# Designing a minibinder for a Brachycera globin

The target is a globin domain-containing protein from Brachycera.

Target sequence: MNSDEVSEIKKTWEIPAASPTESGVAILIQFFTKYPSNLEKFSTFKDMPLDELKESPRFKAHANRVIKVFDDSVQALDDDCSQLEEIWVKVTQSHFNRQIEKQSFNELKEVILEVLTAACSLNDQQIEIWVKLMDFIYDIIFRTIDELEQAA

Starting minibinder: GKTPEEMTDEEYLKMMAIAEEQMDAIAKEYKALMKELKRQGLYSPKVRAQVLLPEANAYPAPAQYLPPF

The two are predicted to dock like this:
């Protein structure tokens, strides 16, 4: 990504970053609404109705943690991508033995882009830039999954 | 140790903070090891995966209770 594209990511990210817990809740609730089977992966939350879940202190804390990973990623865009790789290798490693499939990661990517587009009122160029970033992140995730599966 | 169902919300949030600290410490050790392997000319994708795999299977108990994503 060039410096103009990084500038657009940072500018548009300011909106969700101002309300991180609320943004994370919006993403995760949409994720579970659109793709309900993914809630089964969240043993702590799977038996809670979504209306109660979005008010749960435990869920809000988790939602904030999800946004923090993306905030760290946006801050890392000024680097040569090594820091971004470290962030997402760590995330992928923490999911490996939880049987989280590539499909679930792809479903979350779709939801993140959908929610960000709406929340930030992204124009077509900004959407393309966010898609470029998400594709780069997901290449790290899937390469790491493949490497861990081959080493196992 | 307590399961998440046995915890109060306050205990659960403390557990999350501890788990994050443990995961951050693991990530720092991994980063330092990868930097040293690269400096010595011993780095490869296979070596990286072999270091990551034991940590993925043996995450500390607090981190095992964290939700995915």
């Amino acid at each position: 990504m060039n410096s103009d594209e990084v500038s657009e990511i940072k500018k548009t990210w300011e909106i969700p970053a101002a309300s991180p817990t609320e943004s994370g809740v919006a993403i995760l609730i949409q994720f579970f609404t659109k793709y309900p089977s993914n809630l089964e992966k969240f043993s702590t939350f799977k038996d809670m109705p979504l209306d109660e879940l979005k008010e749960s202190p435990r869920f809000k804390a988790h939602a904030n943690r999800v946004i923090k990973v993306f905030d760290d990623s946006v801050q890392a865009l000024d680097d040569d991508c090594s820091q971004l790789e470290e962030i997402w290798v760590k995330v992928t490693q923490s999911h490996f033995n939880r049987q989280i499939e590539k499909q679930s990661f792809n479903e979350l990517k779709e939801v993140i882009l959908e929610v960000l587009t709406a929340a930030c009122s992204l124009n077509d160029q900004q959407i393309e830039i966010w898609v470029k970033l998400m594709d780069f992140i997901y290449d790290i995730i899937f390469r790491t999954i493949d490497e861990l599966e081959q080493a196992a | 140790g307590k399961t998440p169902e046995e915890m109060t919300d306050e205990e659960y949030l403390k557990m999350m903070a501890i788990a994050e600290e443990q995961m951050d410490a693991i990530a720092k050790e991994y980063k330092a090891l990868m930097k040293e392997l690269k400096r010595q000319g011993l780095y490869s994708p296979k070596v990286r995966a072999q270091v990551l795999l034991p940590e993925a299977n043996a995450y500390p108990a607090p981190a095992q209770y964290l939700p995915p994503f």

Nothing here was measured: every structure and every effect on binding is a computed prediction.

## Step 1

Q: How does the L13V, P45Y, R48F variant stack up against the reference, our best design so far, on predicted binding?

A: Far behind, so the starting design remains the reference. The variant cannot be placed reliably on the target. In the reference, binder Leu13 (helix 1) and Pro45 (helix 2) only graze the target, while Arg48 (helix 2) forms salt bridges with target Glu85 and Glu147. Phenylalanine cannot pair with those acids, a plausible cost, though any of the edits could contribute.

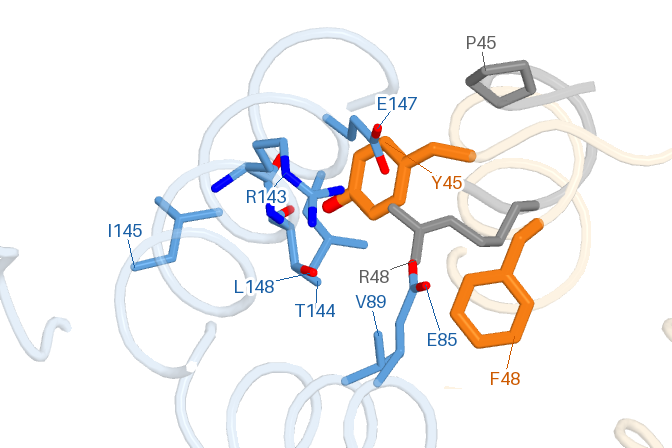
P45Y and R48F, laid onto the earlier pose near target Glu85, Arg143 and Glu147, with old side chains gray, new ones orange and target residues blue. Only one of the repeated predictions is pictured each time, with dashes for its possible hydrogen bonds; a bond that most other predictions lack is treated as absent in the text.

## Step 2

Q: Is E55Q predicted to bind better, worse or the same?

A: Better, and it becomes the reference. Binder Glu55, in helix 2, has no lasting target contact, whereas Gln55 hydrogen-bonds to target Gln93. Neighboring binder Ala56 also settles against Gln93. An amide can both donate and accept hydrogen bonds, which probably suits this neutral polar partner.

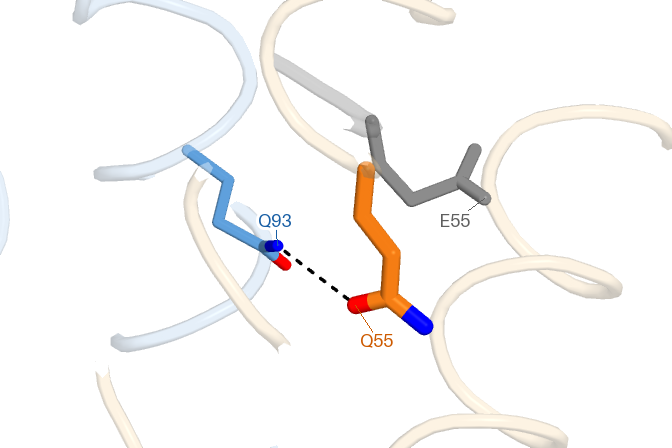
E55Q with target Gln93.

## Step 3

Q: Is predicted binding impaired by D9E?

A: Yes, so the reference stands. Binder Asp9, in helix 1, forms a salt bridge with target Arg58. Glu9 keeps it and also leans on the arginine, but binder Tyr12 loses touch with target His62, and binder Met16 with target Ala61. The longer acid may nudge the helix out of place.

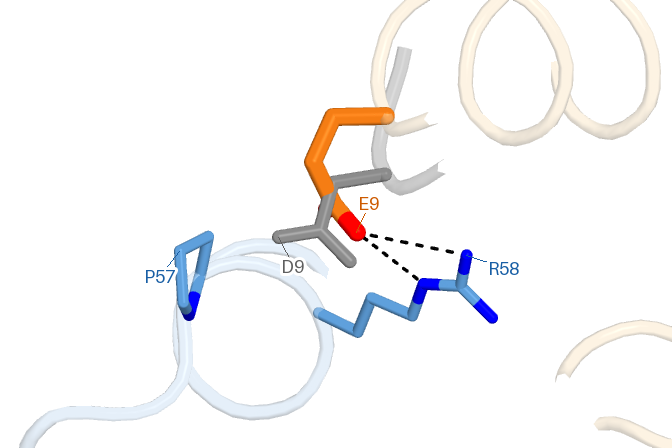
D9E beside target Pro57 and Arg58.

## Step 4

Q: Does E20M impair binding in the model?

A: It does, and we leave it behind. Binder Glu20, in helix 1, both rests against target Arg65 and pairs with its charge. Met20 keeps the touch but loses the salt bridge, suggesting that the charge is what matters here.

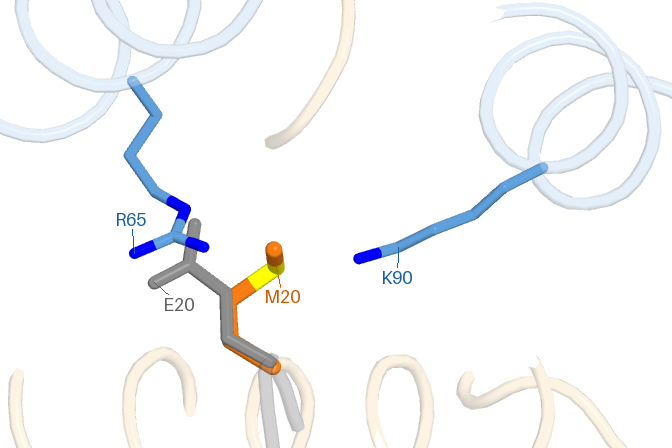
E20M near target Arg65 and Lys90.

## Step 5

Q: Briefly: K31Y and predicted binding?

A: It weakens it, so Lys31 stays. This binder lysine, in helix 1, lies against target Glu86. Tyrosine adds contact with target Val89 and hydrogen bonds to the backbone of Glu85 and Glu86. However, it brings no positive charge to this acidic patch, and binder Leu52 loses Val89. Those costs may outweigh the new bonds.

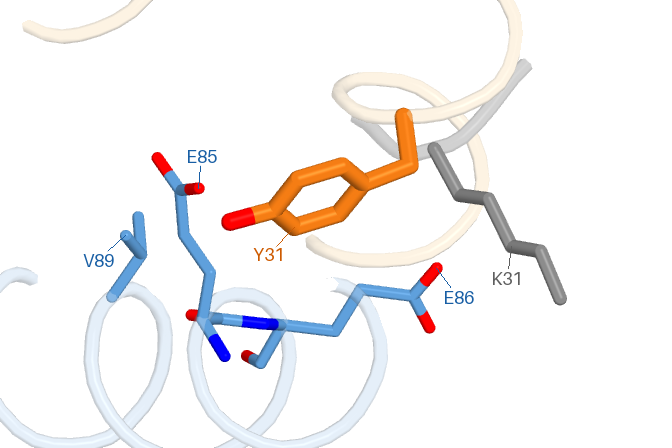
K31Y with target Glu85, Glu86 and Val89.

## Step 6

Q: Where does P60E stand against the reference on predicted binding?

A: Far ahead, making it the new reference. Binder Pro60, in helix 2, has no steady partner, while Glu60 rests against target Asn97. Elsewhere, binder Met23 gains target Lys90 and binder Gln55 sits more snugly against target Gln93. So modest a direct contact hardly explains the size of the gain. Proline lacks the backbone NH that helices use for hydrogen bonding, so replacing it may let helix 2 seat better.

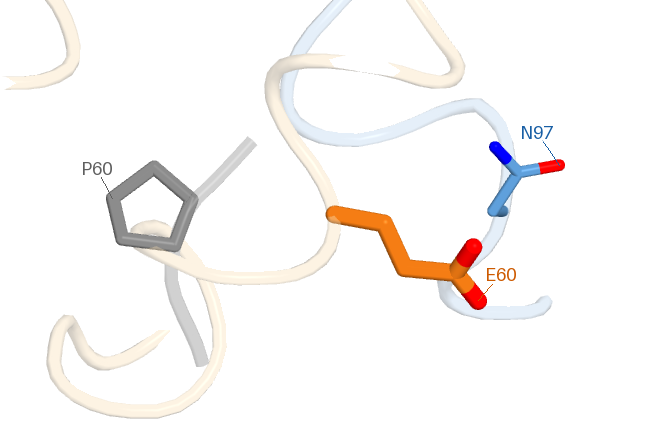
P60E beside target Asn97, with the old binder laid onto the new pose.

## Step 7

Q: Is P68I expected to bind better, worse or the same?

A: About the same, and the reference is unchanged. In the binder's tail loop, Pro68 contacts target Lys41, Phe42 and Arg98, with a backbone hydrogen bond to His62. Ile68 instead meets target Val66, Val91 and His95, and its backbone bonds to His95. This looks like an even trade between neighboring sites.

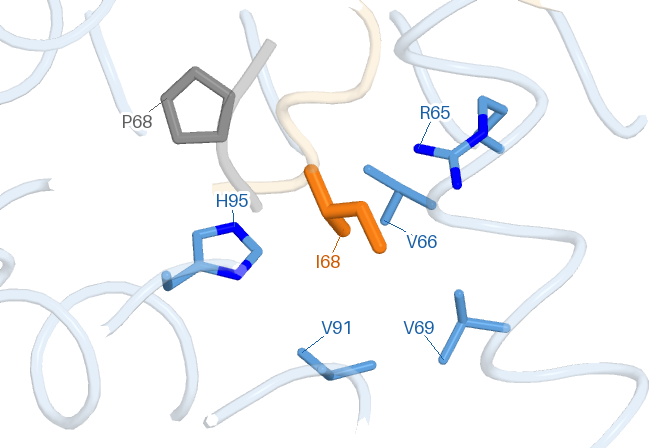
P68I near target Val66, Val91 and His95, with the old binder laid onto the new pose.

## Step 8

Q: Is modelled binding impaired by P67G?

A: No, it is preserved, but without a gain the reference stays. Binder Pro67, also in the tail, lies against target Phe42, Phe45 and His62. Glycine gives up that packing and makes a backbone hydrogen bond to target Arg98, while binder Leu66 switches its backbone bonding from Arg98 to His62 and Arg65. A more flexible tail seems able to compensate.

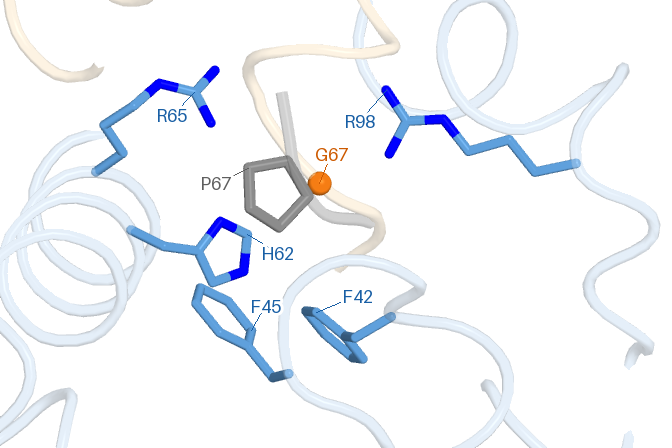
P67G among target Phe42, Phe45, His62 and Arg98.

## Step 9

Q: Do P4K, Y59R and E60D together impair predicted binding?

A: Yes, severely, and none is kept. Near the binder's N-terminus, Lys4 retains proline's backbone bond to target Arg58. In helix 2, Tyr59 covers target Lys90, Gln93 and Ser94, but Arg59 leaves them for Asn97 and hydrogen-bonds to its backbone. The shorter Asp60 no longer holds Asn97. The helix 2 edits are the likelier causes, though we cannot separate their effects.

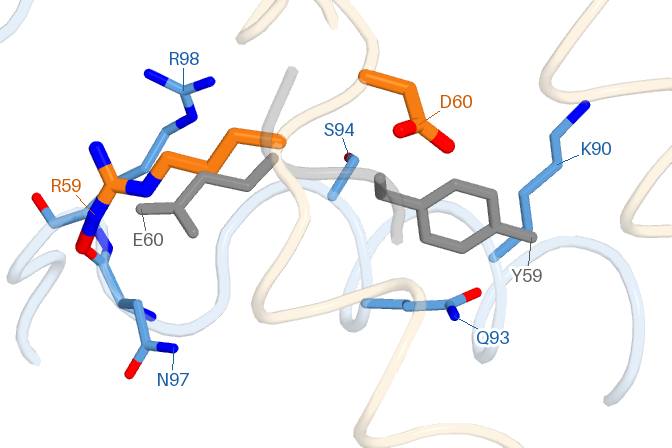
Y59R and E60D near target Lys90, Gln93, Ser94 and Asn97.

## Step 10

Q: In brief, what is A27L predicted to do to binding?

A: Weaken it greatly, so the reference holds. Binder Ala27, in helix 1, touches target Lys90, and leucine reaches Glu86 as well. Meanwhile, binder Arg48, Gln55 and Ala56 each lose some packing. A branched hydrocarbon offers these charged target residues no partner, and it may disturb the seating of helix 2.

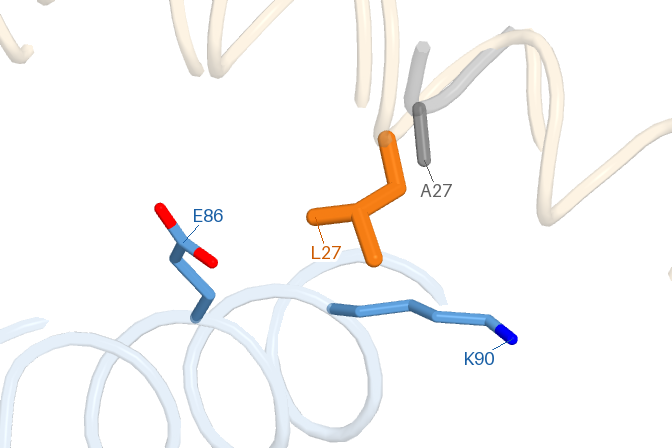
A27L with target Glu86 and Lys90.

## Step 11

Q: How does L53Q compare with the reference on computed binding?

A: It falls behind and is dropped. Binder Leu53, in helix 2, nestles among target Phe96, Leu148, Ala151 and Ala152. Glutamine retains only Ala151. A polar amide is probably a poor match for this hydrophobic patch.

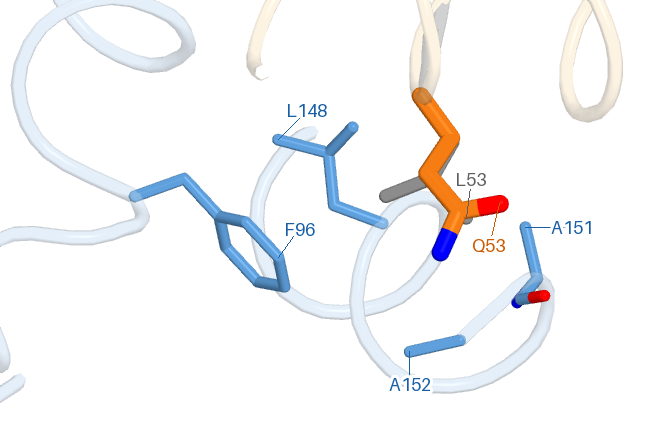
L53Q by target Phe96, Leu148, Ala151 and Ala152.

## Step 12

Q: Better, worse or the same: what is the prediction for Y12F?

A: Much the same, so we keep Tyr12. Either ring at this position in binder helix 1 lies against target Thr44 and Arg58. The edit removes only the hydroxyl, which appears dispensable in this reference.

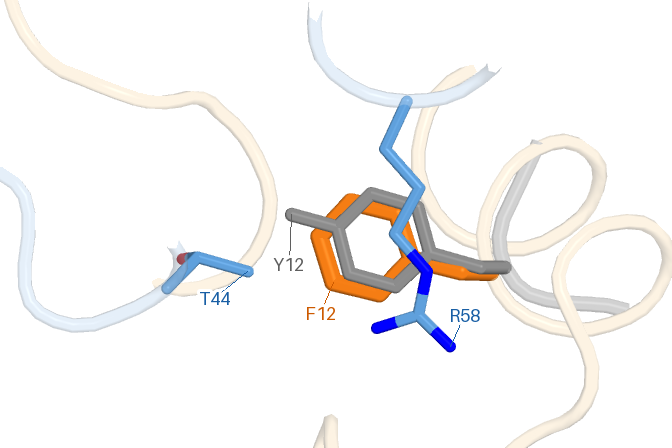
Y12F with target Thr44 and Arg58.

## Step 13

Q: Is predicted binding impaired by D24K, N57Q and P68I together?

A: Yes, and the reference stands. In binder helix 1, Lys24 loses the salt bridge Asp24 makes to target Lys90 and puts a like charge nearby. In helix 2, Gln57 only brushes target Asn97, to which Asn57 hydrogen-bonds. Ile68 gives up proline's contacts and sits loosely near target Val66 and His95. Since P68I alone is neutral, suspicion falls on the lost polar bonds, without singling out either.

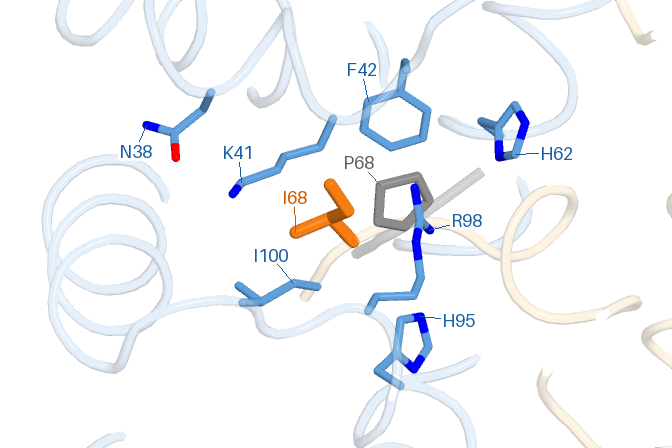
P68I near target Lys41, Phe42, His62 and His95.

## Step 14

Q: Do A27E, P67G and P68I together impair binding in the model?

A: No, they improve it, and all three enter the reference. Binder Glu27 keeps alanine's contact with target Lys90 and adds a salt bridge, which leucine could not offer. In the tail, both prolines' packing on target Phe42 is lost: Gly67 makes a backbone bond to target His62, while Ile68 meets target Val66 and His95 and bonds to His95 through its backbone. Binder Glu5 also gains target Ser43 and Thr44.

Each tail edit is neutral alone, so the salt bridge is a tempting explanation. But A27E is never tested alone, and the tail edits may cooperate.

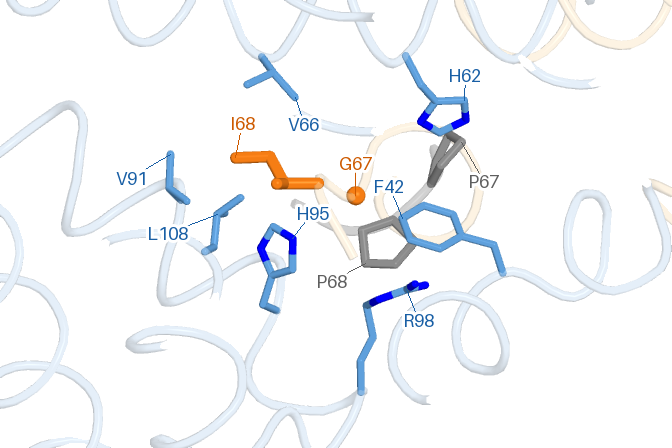
P67G and P68I among target Phe42, His62, Val66 and His95.

## Step 15

Q: Briefly: E5K and expected binding?

A: Little effect, so Glu5 stays. From the binder's N-terminal loop, it hydrogen-bonds to target Ser43 and the backbone of Thr44. Lys5 loses both and merely skims target Asp47 and Arg58. The tail gains some contacts and loses others, but Glu5's bonds seem to contribute little.

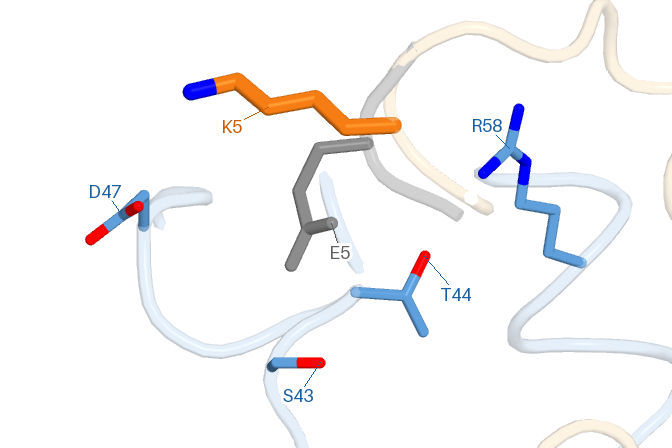
E5K near target Ser43, Thr44, Asp47 and Arg58.

## Step 16

Q: How does the E5L, M16I, F69T variant stack up on predicted binding?

A: Behind the reference, which we retain. Binder Leu5 touches target Thr44 without glutamate's hydrogen bonds. In helix 1, Ile16 loses methionine's close fit against target Ala61 and His62. At the tail's tip, Phe69 fills a largely hydrophobic pocket of target Phe31, Phe42, His95, Ile100, Ser104, Phe105 and Leu108. Little Thr69 keeps only Leu108 and a backbone bond to His95. Emptying that pocket is a likely cost, though the edits are not separated.

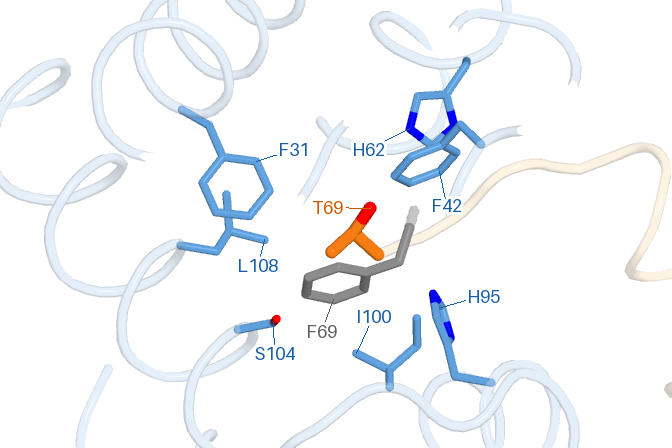
F69T among target Phe31, Phe42, His95, Ile100 and Leu108.

## Step 17

Q: Is the K31W, R48T, L66I variant predicted to bind better, worse or the same?

A: Much worse, and it is discarded. No trustworthy complex emerges, so we can reason only from the old contacts. Binder Lys31 pairs with target Glu86, and binder Arg48 with target Glu85 and Glu147; neither replacement carries a charge. Binder Leu66, ending helix 2, rests against target Arg65 and bonds to it through the backbone. Losing the salt bridges may be responsible, but L66I cannot be cleared.

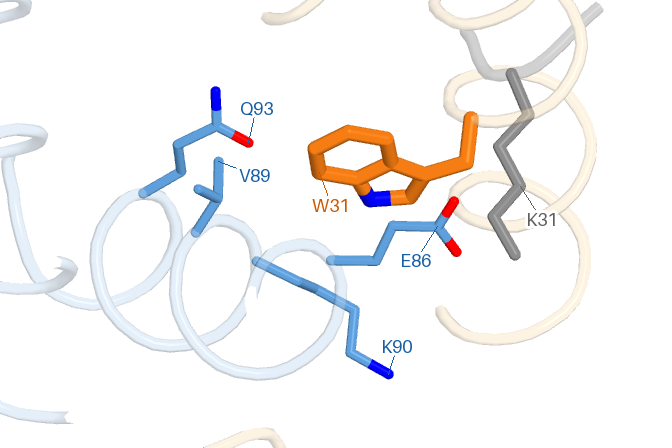
K31W near target Glu86, Val89 and Lys90.

## What this target wants from a binder

The best design comes from step 14 and carries A27E, E55Q, P60E, P67G and P68I. It is predicted to bind far better than the start, with a confidently modelled interface.

Final sequence: GKTPEEMTDEEYLKMMAIAEEQMDAIEKEYKALMKELKRQGLYSPKVRAQVLLPQANAYEAPAQYLGIF

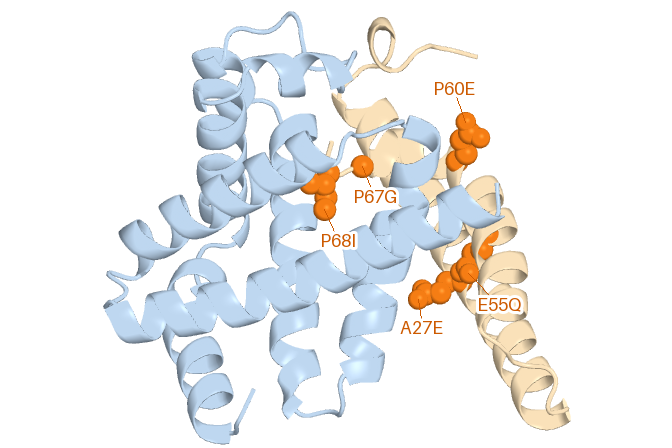
The final complex, with the target pale blue, the binder pale orange and side chains that differ from the start as orange spheres.

The predictions favor matching the target's charges. The binder's acids face its bases: Asp9 meets Arg58, Glu20 meets Arg65, and Asp24 and Glu27 meet Lys90. Binder Lys31 and Arg48 answer the target's Glu85, Glu86 and Glu147 patch.

They also favor hydrophobic anchors: binder Leu53 against target Phe96 and Leu148, Phe69 in the aromatic pocket, and a ring at position 12. Along helix 2, they favor Gln55 and Tyr59 at target Gln93, with Asn57 and Glu60 at target Asn97. Support for Asp24, Glu27, Arg48, Asn57, Tyr59 and Phe69 comes from contacts and combined edits, so it is less certain. Binder positions 5, 67 and 68 tolerate the single edits tried.

The predictions argue against proline at binder position 60, a longer acid at 9, leucine at 27, a polar amide at 53, and trading the charges at 20 or 31 for uncharged bulk.